# Exploring substitutions in a nanobody against histone H1.0-A

The target was the H15 domain of histone H1.0-A from Xenopus laevis.

Target sequence: DHPKYSDMILDAVQAEKSRSGSSRQSIQKYIKNNYTVGENADSQIKLSIKRLVTSGTLKQTKGVGASGSFRLAK

Starting nanobody, numbered sequentially along the chain rather than by an antibody scheme: DVQLVESGGGLVQPGGSLRLSCVASGFTLHYYPMGWVRQAPGKGLEWVSDIRAGDKTSYADSVKGRFAISRDNAKNTLYLQMNRLKPEDTAVYYCARHSVGLGLSLEERIHIAGQGTQVTVSS

The two are predicted to dock like this:
Amino acid sequence: DHPKYSDMILDAVQAEKSRSGSSRQSIQKYIKNNYTVGENADSQIKLSIKRLVTSGTLKQTKGVGASGSFRLAK
Amino acid sequence: DVQLVESGGGLVQPGGSLRLSCVASGFTLHYYPMGWVRQAPGKGLEWVSDIRAGDKTSYADSVKGRFAISRDNAKNTLYLQMNRLKPEDTAVYYCARHSVGLGLSLEERIHIAGQGTQVTVSS
């Protein structure tokens, strides 16, 4: 019923359209301000970002691990 | 199977009011940022209003104080109440599920839109 976290993350990254990428914090803020999400949103976003990087859909542009910035790989 | 259907447009005199409706099917509009955009004859798309999580609303300067966006979760319907209409409000009005982002053009922000409903404000 609720949108997929992967779709909301891609929306957030595309909406910022930053060449240096979007931080996890900016992605979380965008989703929580605009979509109606549950109380587990922060942990689900973190997991979904890792999956999107592993799958090659997102690219980590700066930083190491969870504190980096992320942009669309294409 | 995701669809938005607008209705409620028509011909109205300056100073009049109209209420536009947009019924969503295939998704629950309450969970998504939703909005209205319009296109006047011979012009590009113009953002009008949106409603986001917690029923937070925003309006273009040209419609503030005259238009009110709302939604009815039980009917899965988005509304735009338009008051004190002016000839400049004449346009096709589209209901949209969209991004709320500063880095995108309006066209890029629209994920899904309906067919539109014509509003004509003329004496």

All structures and outcomes described here were predicted by computer, and none was tested experimentally.

Computationally, the binder carrying G103L and H111K bound comparably to the starting design, and neither substitution was kept. Binder G103 had made a backbone-to-backbone hydrogen bond with target A15, whereas leucine lay against K17 in the adjoining target loop. At binder position 111, lysine replaced faint contacts with target D11 and Y35 with a hydrogen bond to target Q14. The binder also gained contacts with target Y30, while its Y31 slipped off target H2. The gains and losses may have cancelled.

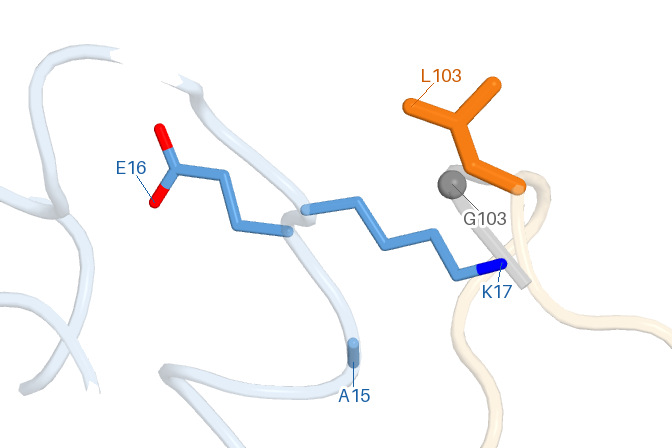
G103L is shown with the old binder residue in gray, the new side chain in orange, and target A15, E16 and K17 in blue. Here and below, any dashes link polar atoms that lie close in one sampled model; a bond that most other predictions lack is treated as absent in the text.

Predicted binding strength for the G103S variant seemed slightly higher than for the starting design, making it the best design so far. Serine gave up the bond to target A15, but hydrogen-bonded to the backbone of target E16 and rested against target K17. Next door, binder L104 lost touch with target Q14. A small polar side chain plausibly suited this loop, where backbone groups were available for bonding.

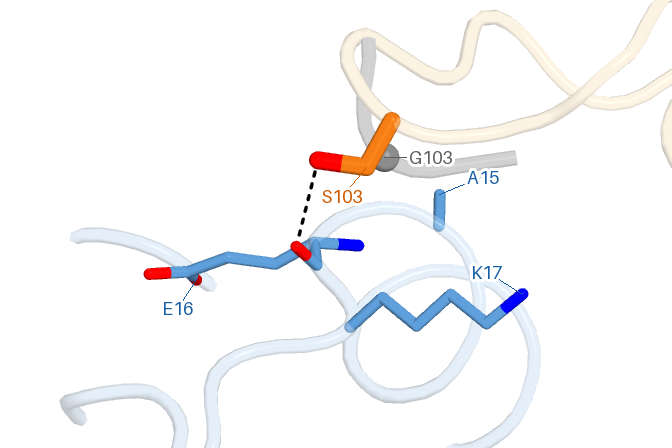
The binder's G103S substitution is shown beside target A15, E16 and K17.

H30Y with S103Y was predicted to be neutral for binding, so the G103S design stayed in place. Like histidine, tyrosine at binder position 30 sat against target T36 and bonded to it through the binder backbone. Tyrosine at 103 lost the bond to target E16 but still touched target K17. There was apparently room for a large ring at both sites, with no net benefit from the pair.

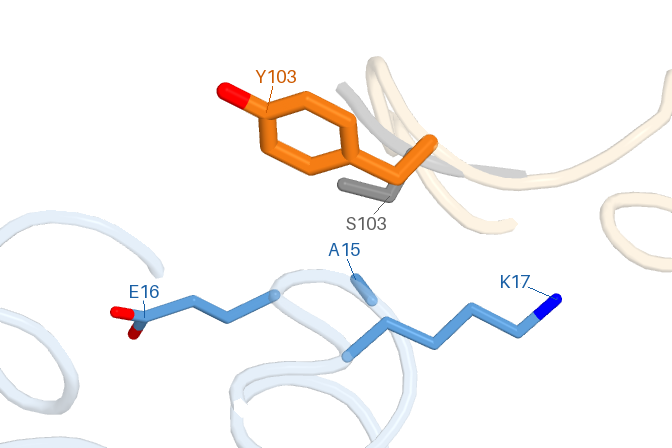
The binder's S103Y substitution is shown with target A15, E16 and K17.

In the calculations, the binder carrying A53S bound far less favorably than the best design so far. Alanine had nestled against target N34 and Y35, its backbone hydrogen-bonded to that of N34. With serine, the binder could no longer be placed reliably on the target. Serine adds only a hydroxyl, which suggested a spot with little tolerance for extra bulk or polarity.

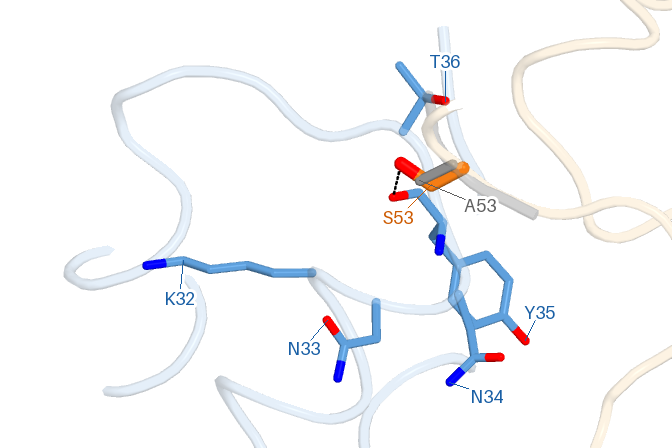
A53S on the binder is shown with target K32, N33, N34, Y35 and T36.

Modelled binding for the L104V variant looked much weaker than for the best design so far. Leucine had reached both target A15 and K17, while the shorter valine reached only K17. Binder S99 lost its hydrogen bond to target D11, binder V100 lost its backbone bond to target Y30, and binder S103 came away from target K17. New bonds to target N33 and A15 did not appear to compensate. Valine branches close to the backbone, and may have distorted this binder loop.

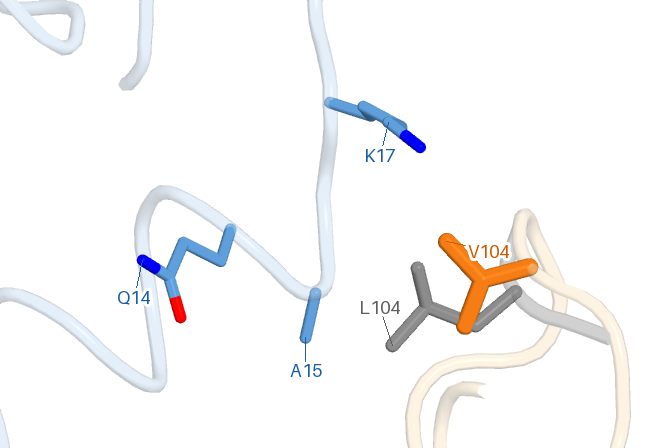
L104V on the binder is shown near target Q14, A15 and K17.

Together, K56H and S99N were computed to be strongly unfavorable for binding. Binder K56 had hydrogen-bonded to the backbone of target N33, but histidine found no lasting partner. Binder S99 had bonded to target D11, while asparagine only grazed target D11 and Y35. The binder shifted, bringing its H98 to target D11 and its V100 to target P3. Meanwhile, binder Y31 lost target P3 and its backbone bond with target T36, and binder Y32 left target Y35. Either substitution could have caused the move.

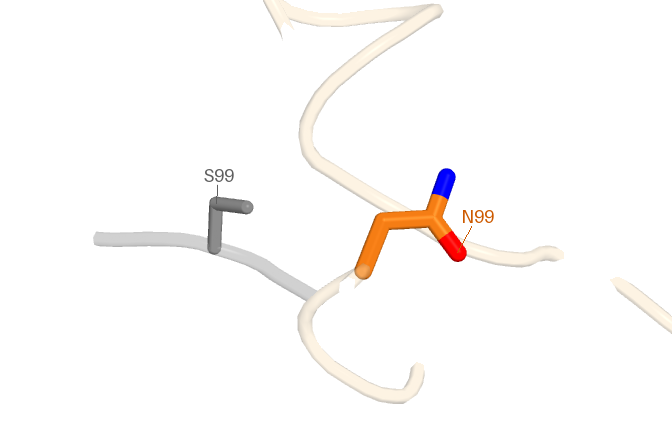
S99N is shown with the old binder laid onto the new pose and no target residue close enough to draw.

The binder carrying G101F was predicted to bind far more poorly than the best design so far. Glycine had only brushed target A15, yet phenylalanine left no dependable model of the complex. So faint a contact did not explain the loss. The loop may have needed a backbone shape that glycine adopts easily, or there may have been no space for a ring.

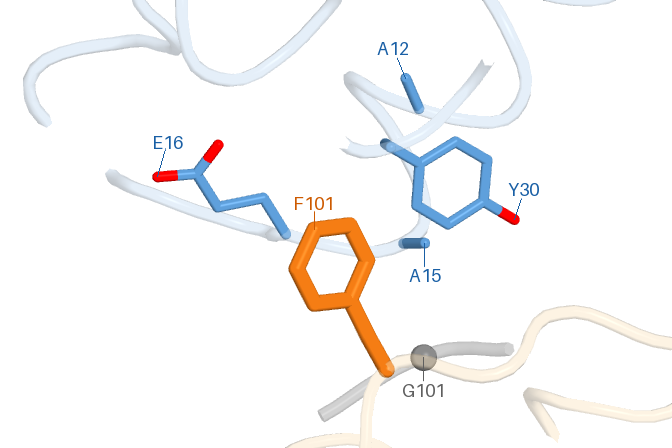
The binder's G101F substitution is shown with target A12, A15, E16 and Y30.

Expected binding strength for the A53Q variant was far lower than for the best design so far. Where alanine had fitted against target N34 and Y35, glutamine gave no credible bound arrangement. Since serine had fared similarly, the likeliest reading was that the close approach of the two backbones left room for little more than a methyl group.

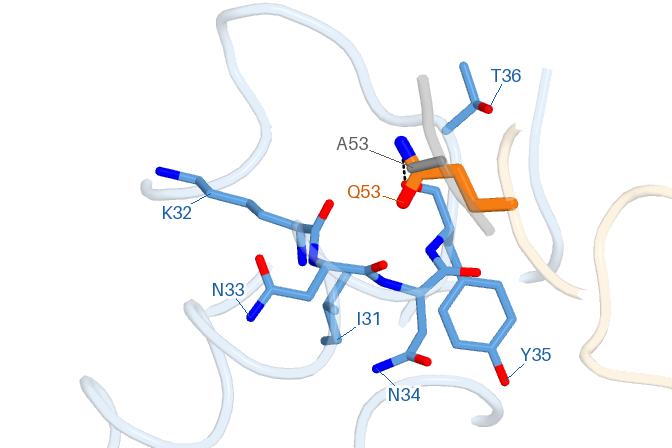
A53Q on the binder is shown beside the target stretch from I31 to T36.

The pairing of H30L and S103L was highly unfavorable for predicted binding. Binder H30 had engaged target T36, and binder S103 had engaged target E16 and K17, but the new complex was too uncertain to assign contacts. Leucine at 103 had been tolerated alongside H111K, which cast some suspicion on H30L, although that substitution was never tried alone.

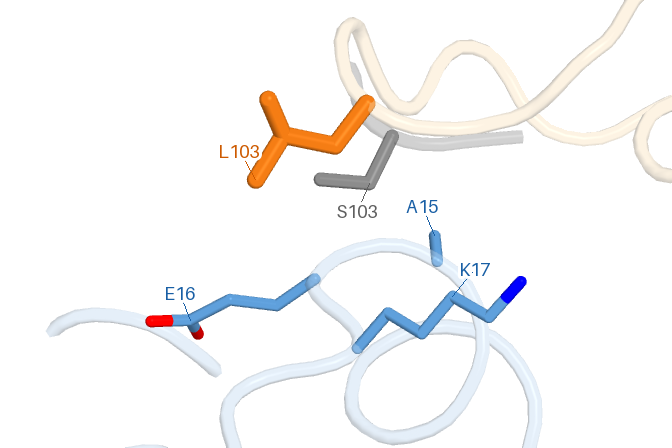
The binder's S103L substitution is shown with target A15, E16 and K17.

Computationally, the binder carrying V100M bound more favorably than the best design so far, and V100M was carried forward with G103S. Methionine preserved valine's backbone hydrogen bond to target Y30 and its contact with target N34, and also settled against Y30 itself. Binder S99 gained a bond to that same tyrosine, while binder K56 and S103 lost their bonds to the backbones of target N33 and E16, respectively. Methionine's long, flexible, sulfur-containing side chain pairs well with aromatic rings, so better coverage of this helix surface probably explained the gain.

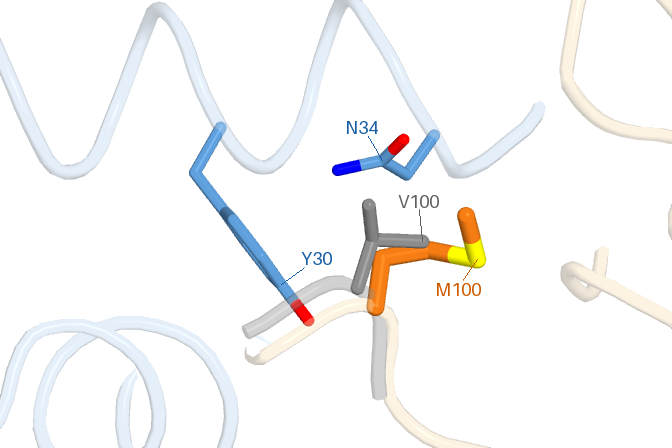
V100M on the binder is shown with target Y30 and N34.

Computed binding for the variant with T28A and Y31W seemed weaker than for the best design so far, and both were dropped. Binder position 28 skimmed target D1 before and after. Tryptophan reproduced tyrosine's contacts with target D1, H2, P3 and T36, including the backbone bond. Binder H30 stopped leaning on target T36, and binder K56 regained its bond to target N33. These small differences offered no clear explanation.

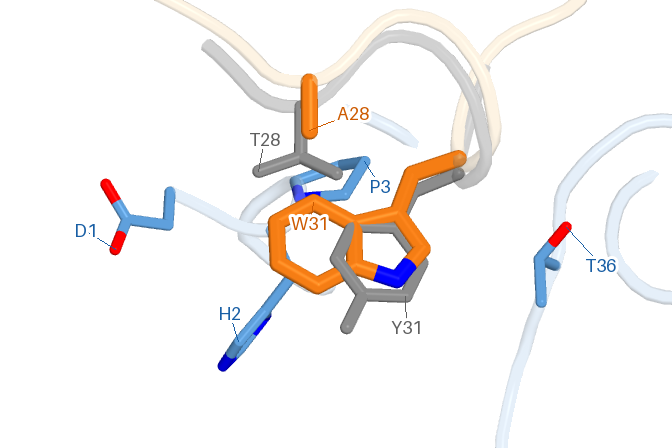
Y31W and T28A on the binder are shown with target D1, H2, P3 and T36.

L102G was neutral for modelled binding and was not kept. Leucine had made no consistent contact with the target, and glycine came only fleetingly near target A15. Removing the whole side chain at no apparent cost suggested that it had contributed little.

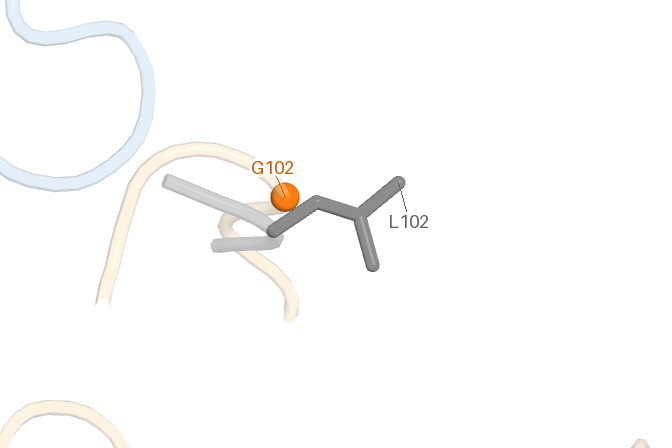
The binder's L102G substitution is shown with no target residue near enough to draw.

In the prediction, the binder carrying Y31I bound much less well than the best design so far. Tyrosine had bridged the target's N-terminal D1, H2 and P3 and its loop residue T36. Isoleucine held the N-terminus but lost T36, backbone bond included. Binder H30 also let go of T36, and binder Y32 lost target Y35, though binder A53 now touched T36. A side chain branched so near the backbone may have disturbed the alignment of this whole binder segment.

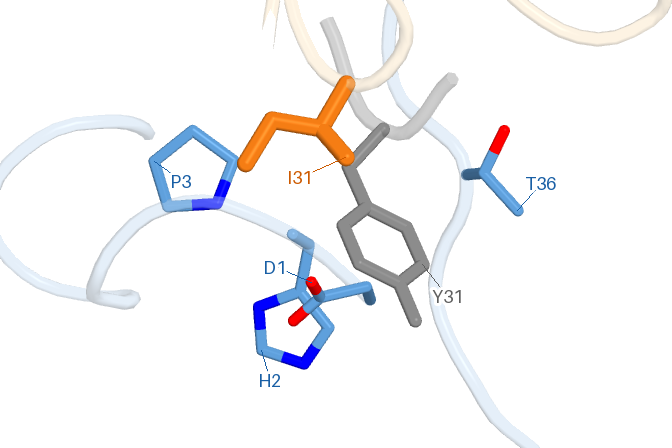
Y31I on the binder is shown with target D1, H2, P3 and T36.

Predicted affinity for the variant with F27R and L104D fell far below that of the best design so far. Binder F27 had had no stable target contact, and binder L104 had rested on target K17. Aspartate might seem a natural partner for that lysine, but no trustworthy complex emerged. Phenylalanine at 27 often supports a nanobody's first binding loop from within, so either new charge could have been responsible.

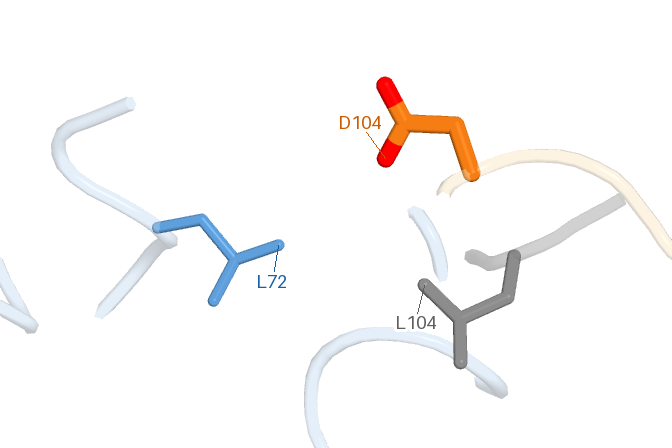
L104D is shown with target L72, with the old binder laid onto the new pose.

Y32F with H111F was slightly unfavorable for computed binding. Phenylalanine at 32 retained tyrosine's contacts with target P3 and Y35, while phenylalanine at 111 pressed against target D11, which histidine had hardly reached. Binder T28 and K56 gained bonds to the backbones of target D1 and N33, respectively. A nonpolar ring beside a carboxylate may have carried a small cost, as may the missing hydroxyl at 32.

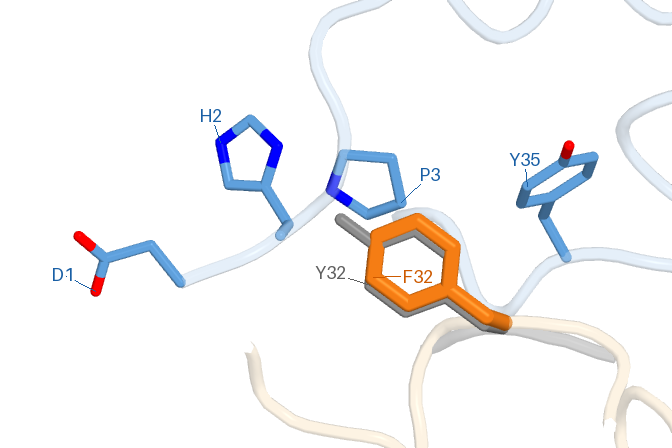
The binder's Y32F substitution is shown with target D1, H2, P3 and Y35.

The binder carrying L104N was modelled to bind about as well as the best design so far, and did not replace it. Asparagine stayed against target K17 and added hydrogen bonds to it and to the backbone of target Q14. Binder K56 also recovered its bond to target N33. Polar groups must shed water to pair up, which may be why the new bonds brought no gain. Position 104 apparently did not need to be hydrophobic.

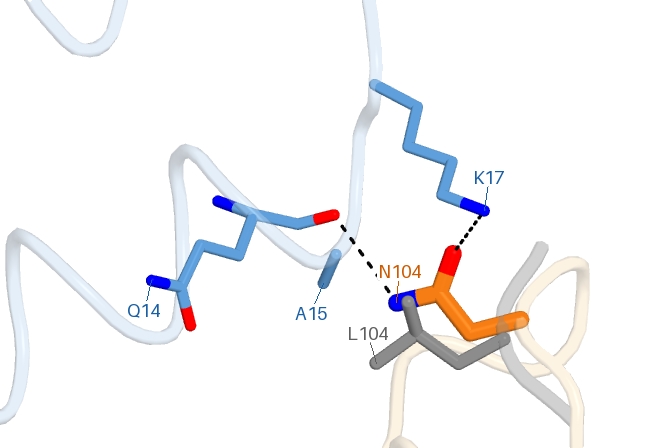
L104N on the binder is shown with target Q14, A15 and K17.

Expected binding strength for the variant with S103L and H111R was lower than for the best design so far. Leucine stayed against target K17 and traded serine's bond to target A15 for a backbone bond to K17. Arginine turned a marginal contact with target D11 into a salt bridge, and also bonded to target Q14. However, binder Y31 lost target H2 and binder Y32 lost target Y35. The new polar contacts may have come at the expense of the fit across the interface.

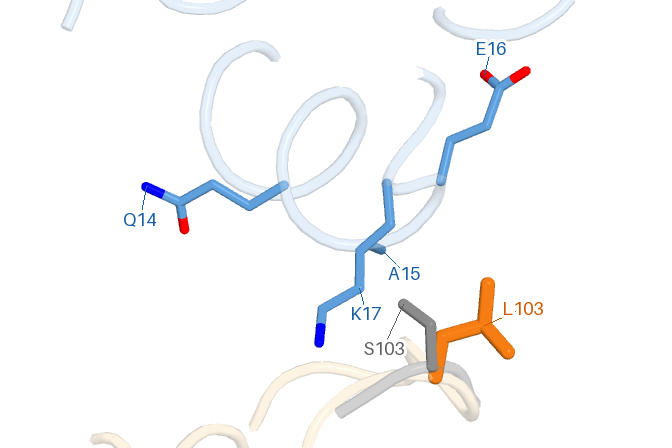
The binder's S103L substitution is shown with target Q14, A15, E16 and K17.

H30Y with L104Q was predicted to be favorable for binding, and both joined the best design so far. Tyrosine at binder position 30 kept histidine's backbone bond and contact with target T36. Glutamine lay against target A15, where leucine had lain against target K17. Binder S103 gained a backbone bond to K17, while binder S99 lost its bonds to target D11 and Y30. The loop around 104 may have settled more comfortably, but the gain could not be assigned to either substitution alone.

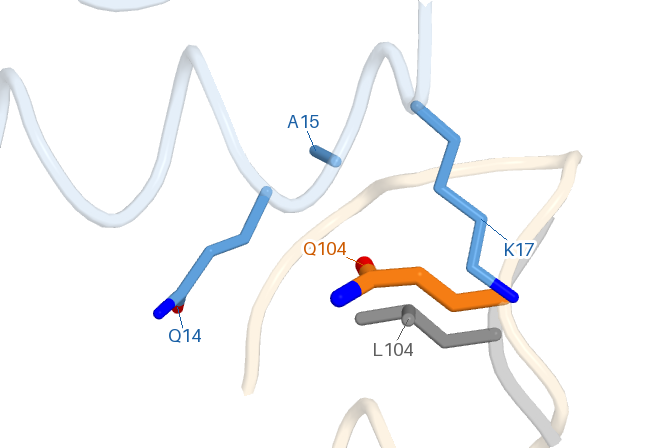
L104Q on the binder is shown with target Q14, A15 and K17.

Computationally, the binder carrying Y30N bound on a par with the best design so far, so the tyrosine stayed. Asparagine no longer rested against target T36 but preserved the backbone hydrogen bond to it. This suggested that the ring at binder position 30 was dispensable while the backbone remained in place.

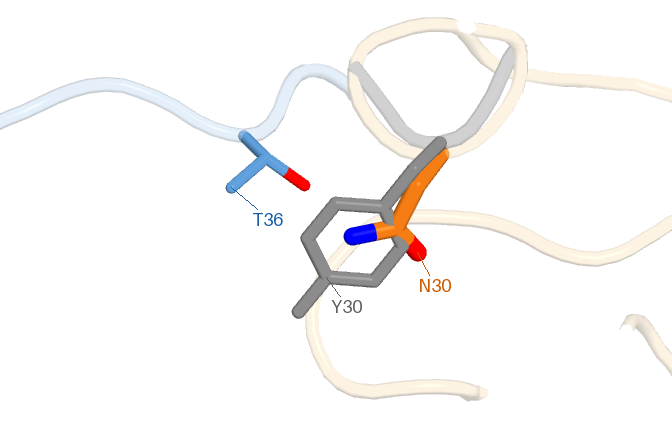
The binder's Y30N substitution is shown beside target T36.

The best design overall carried H30Y, V100M, G103S and L104Q. It was predicted to bind far better than the starting nanobody, with a confidently modelled interface.

Final sequence: DVQLVESGGGLVQPGGSLRLSCVASGFTLYYYPMGWVRQAPGKGLEWVSDIRAGDKTSYADSVKGRFAISRDNAKNTLYLQMNRLKPEDTAVYYCARHSMGLSQSLEERIHIAGQGTQVTVSS

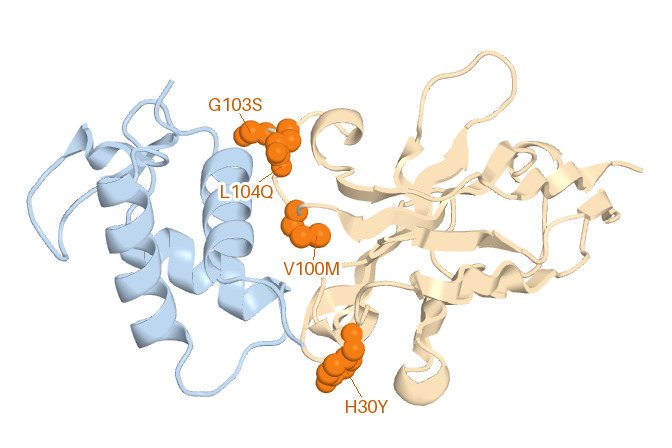
The whole final complex is shown with the target in pale blue, the binder in pale orange, and the side chains that differ from the start as orange spheres.

The predictions favored a binder that held the target's N-terminus and its N34 to T36 stretch together. Binder positions 30, 31 and 53 supplied backbone hydrogen bonds there, supported by contacts from binder Y32, P33 and R52. Tyrosine was the preferred residue at 31 and small, nonpolar alanine at 53, while 30 accepted tyrosine or asparagine. In the final model, binder T28 and K56 added bonds to target D1 and N33, respectively.

Against target Y30 and N34, the predictions favored a long, flexible, nonpolar methionine at binder position 100, the clearest gain from a single substitution. Near target A15 to K17, they favored glycine at binder position 101, serine by a slight margin at 103, and an uncharged residue at 104, where glutamine belonged to an improving pair. Binder E108 formed a salt bridge with target K17 in both the starting and final designs, though it was never varied.

The changes to avoid, by these predictions, were larger polar residues at binder position 53, a bulky ring at 101, and branching near the backbone at 31 or 104. The pairs K56H with S99N, H30L with S103L, and F27R with L104D were also very costly, and no variant that reached for target D11 or Q14 from position 111 came out ahead. Extra hydrogen bonds or salt bridges were no guarantee of better predicted binding, and every improvement left the backbone bonds to target N34 and T36 intact.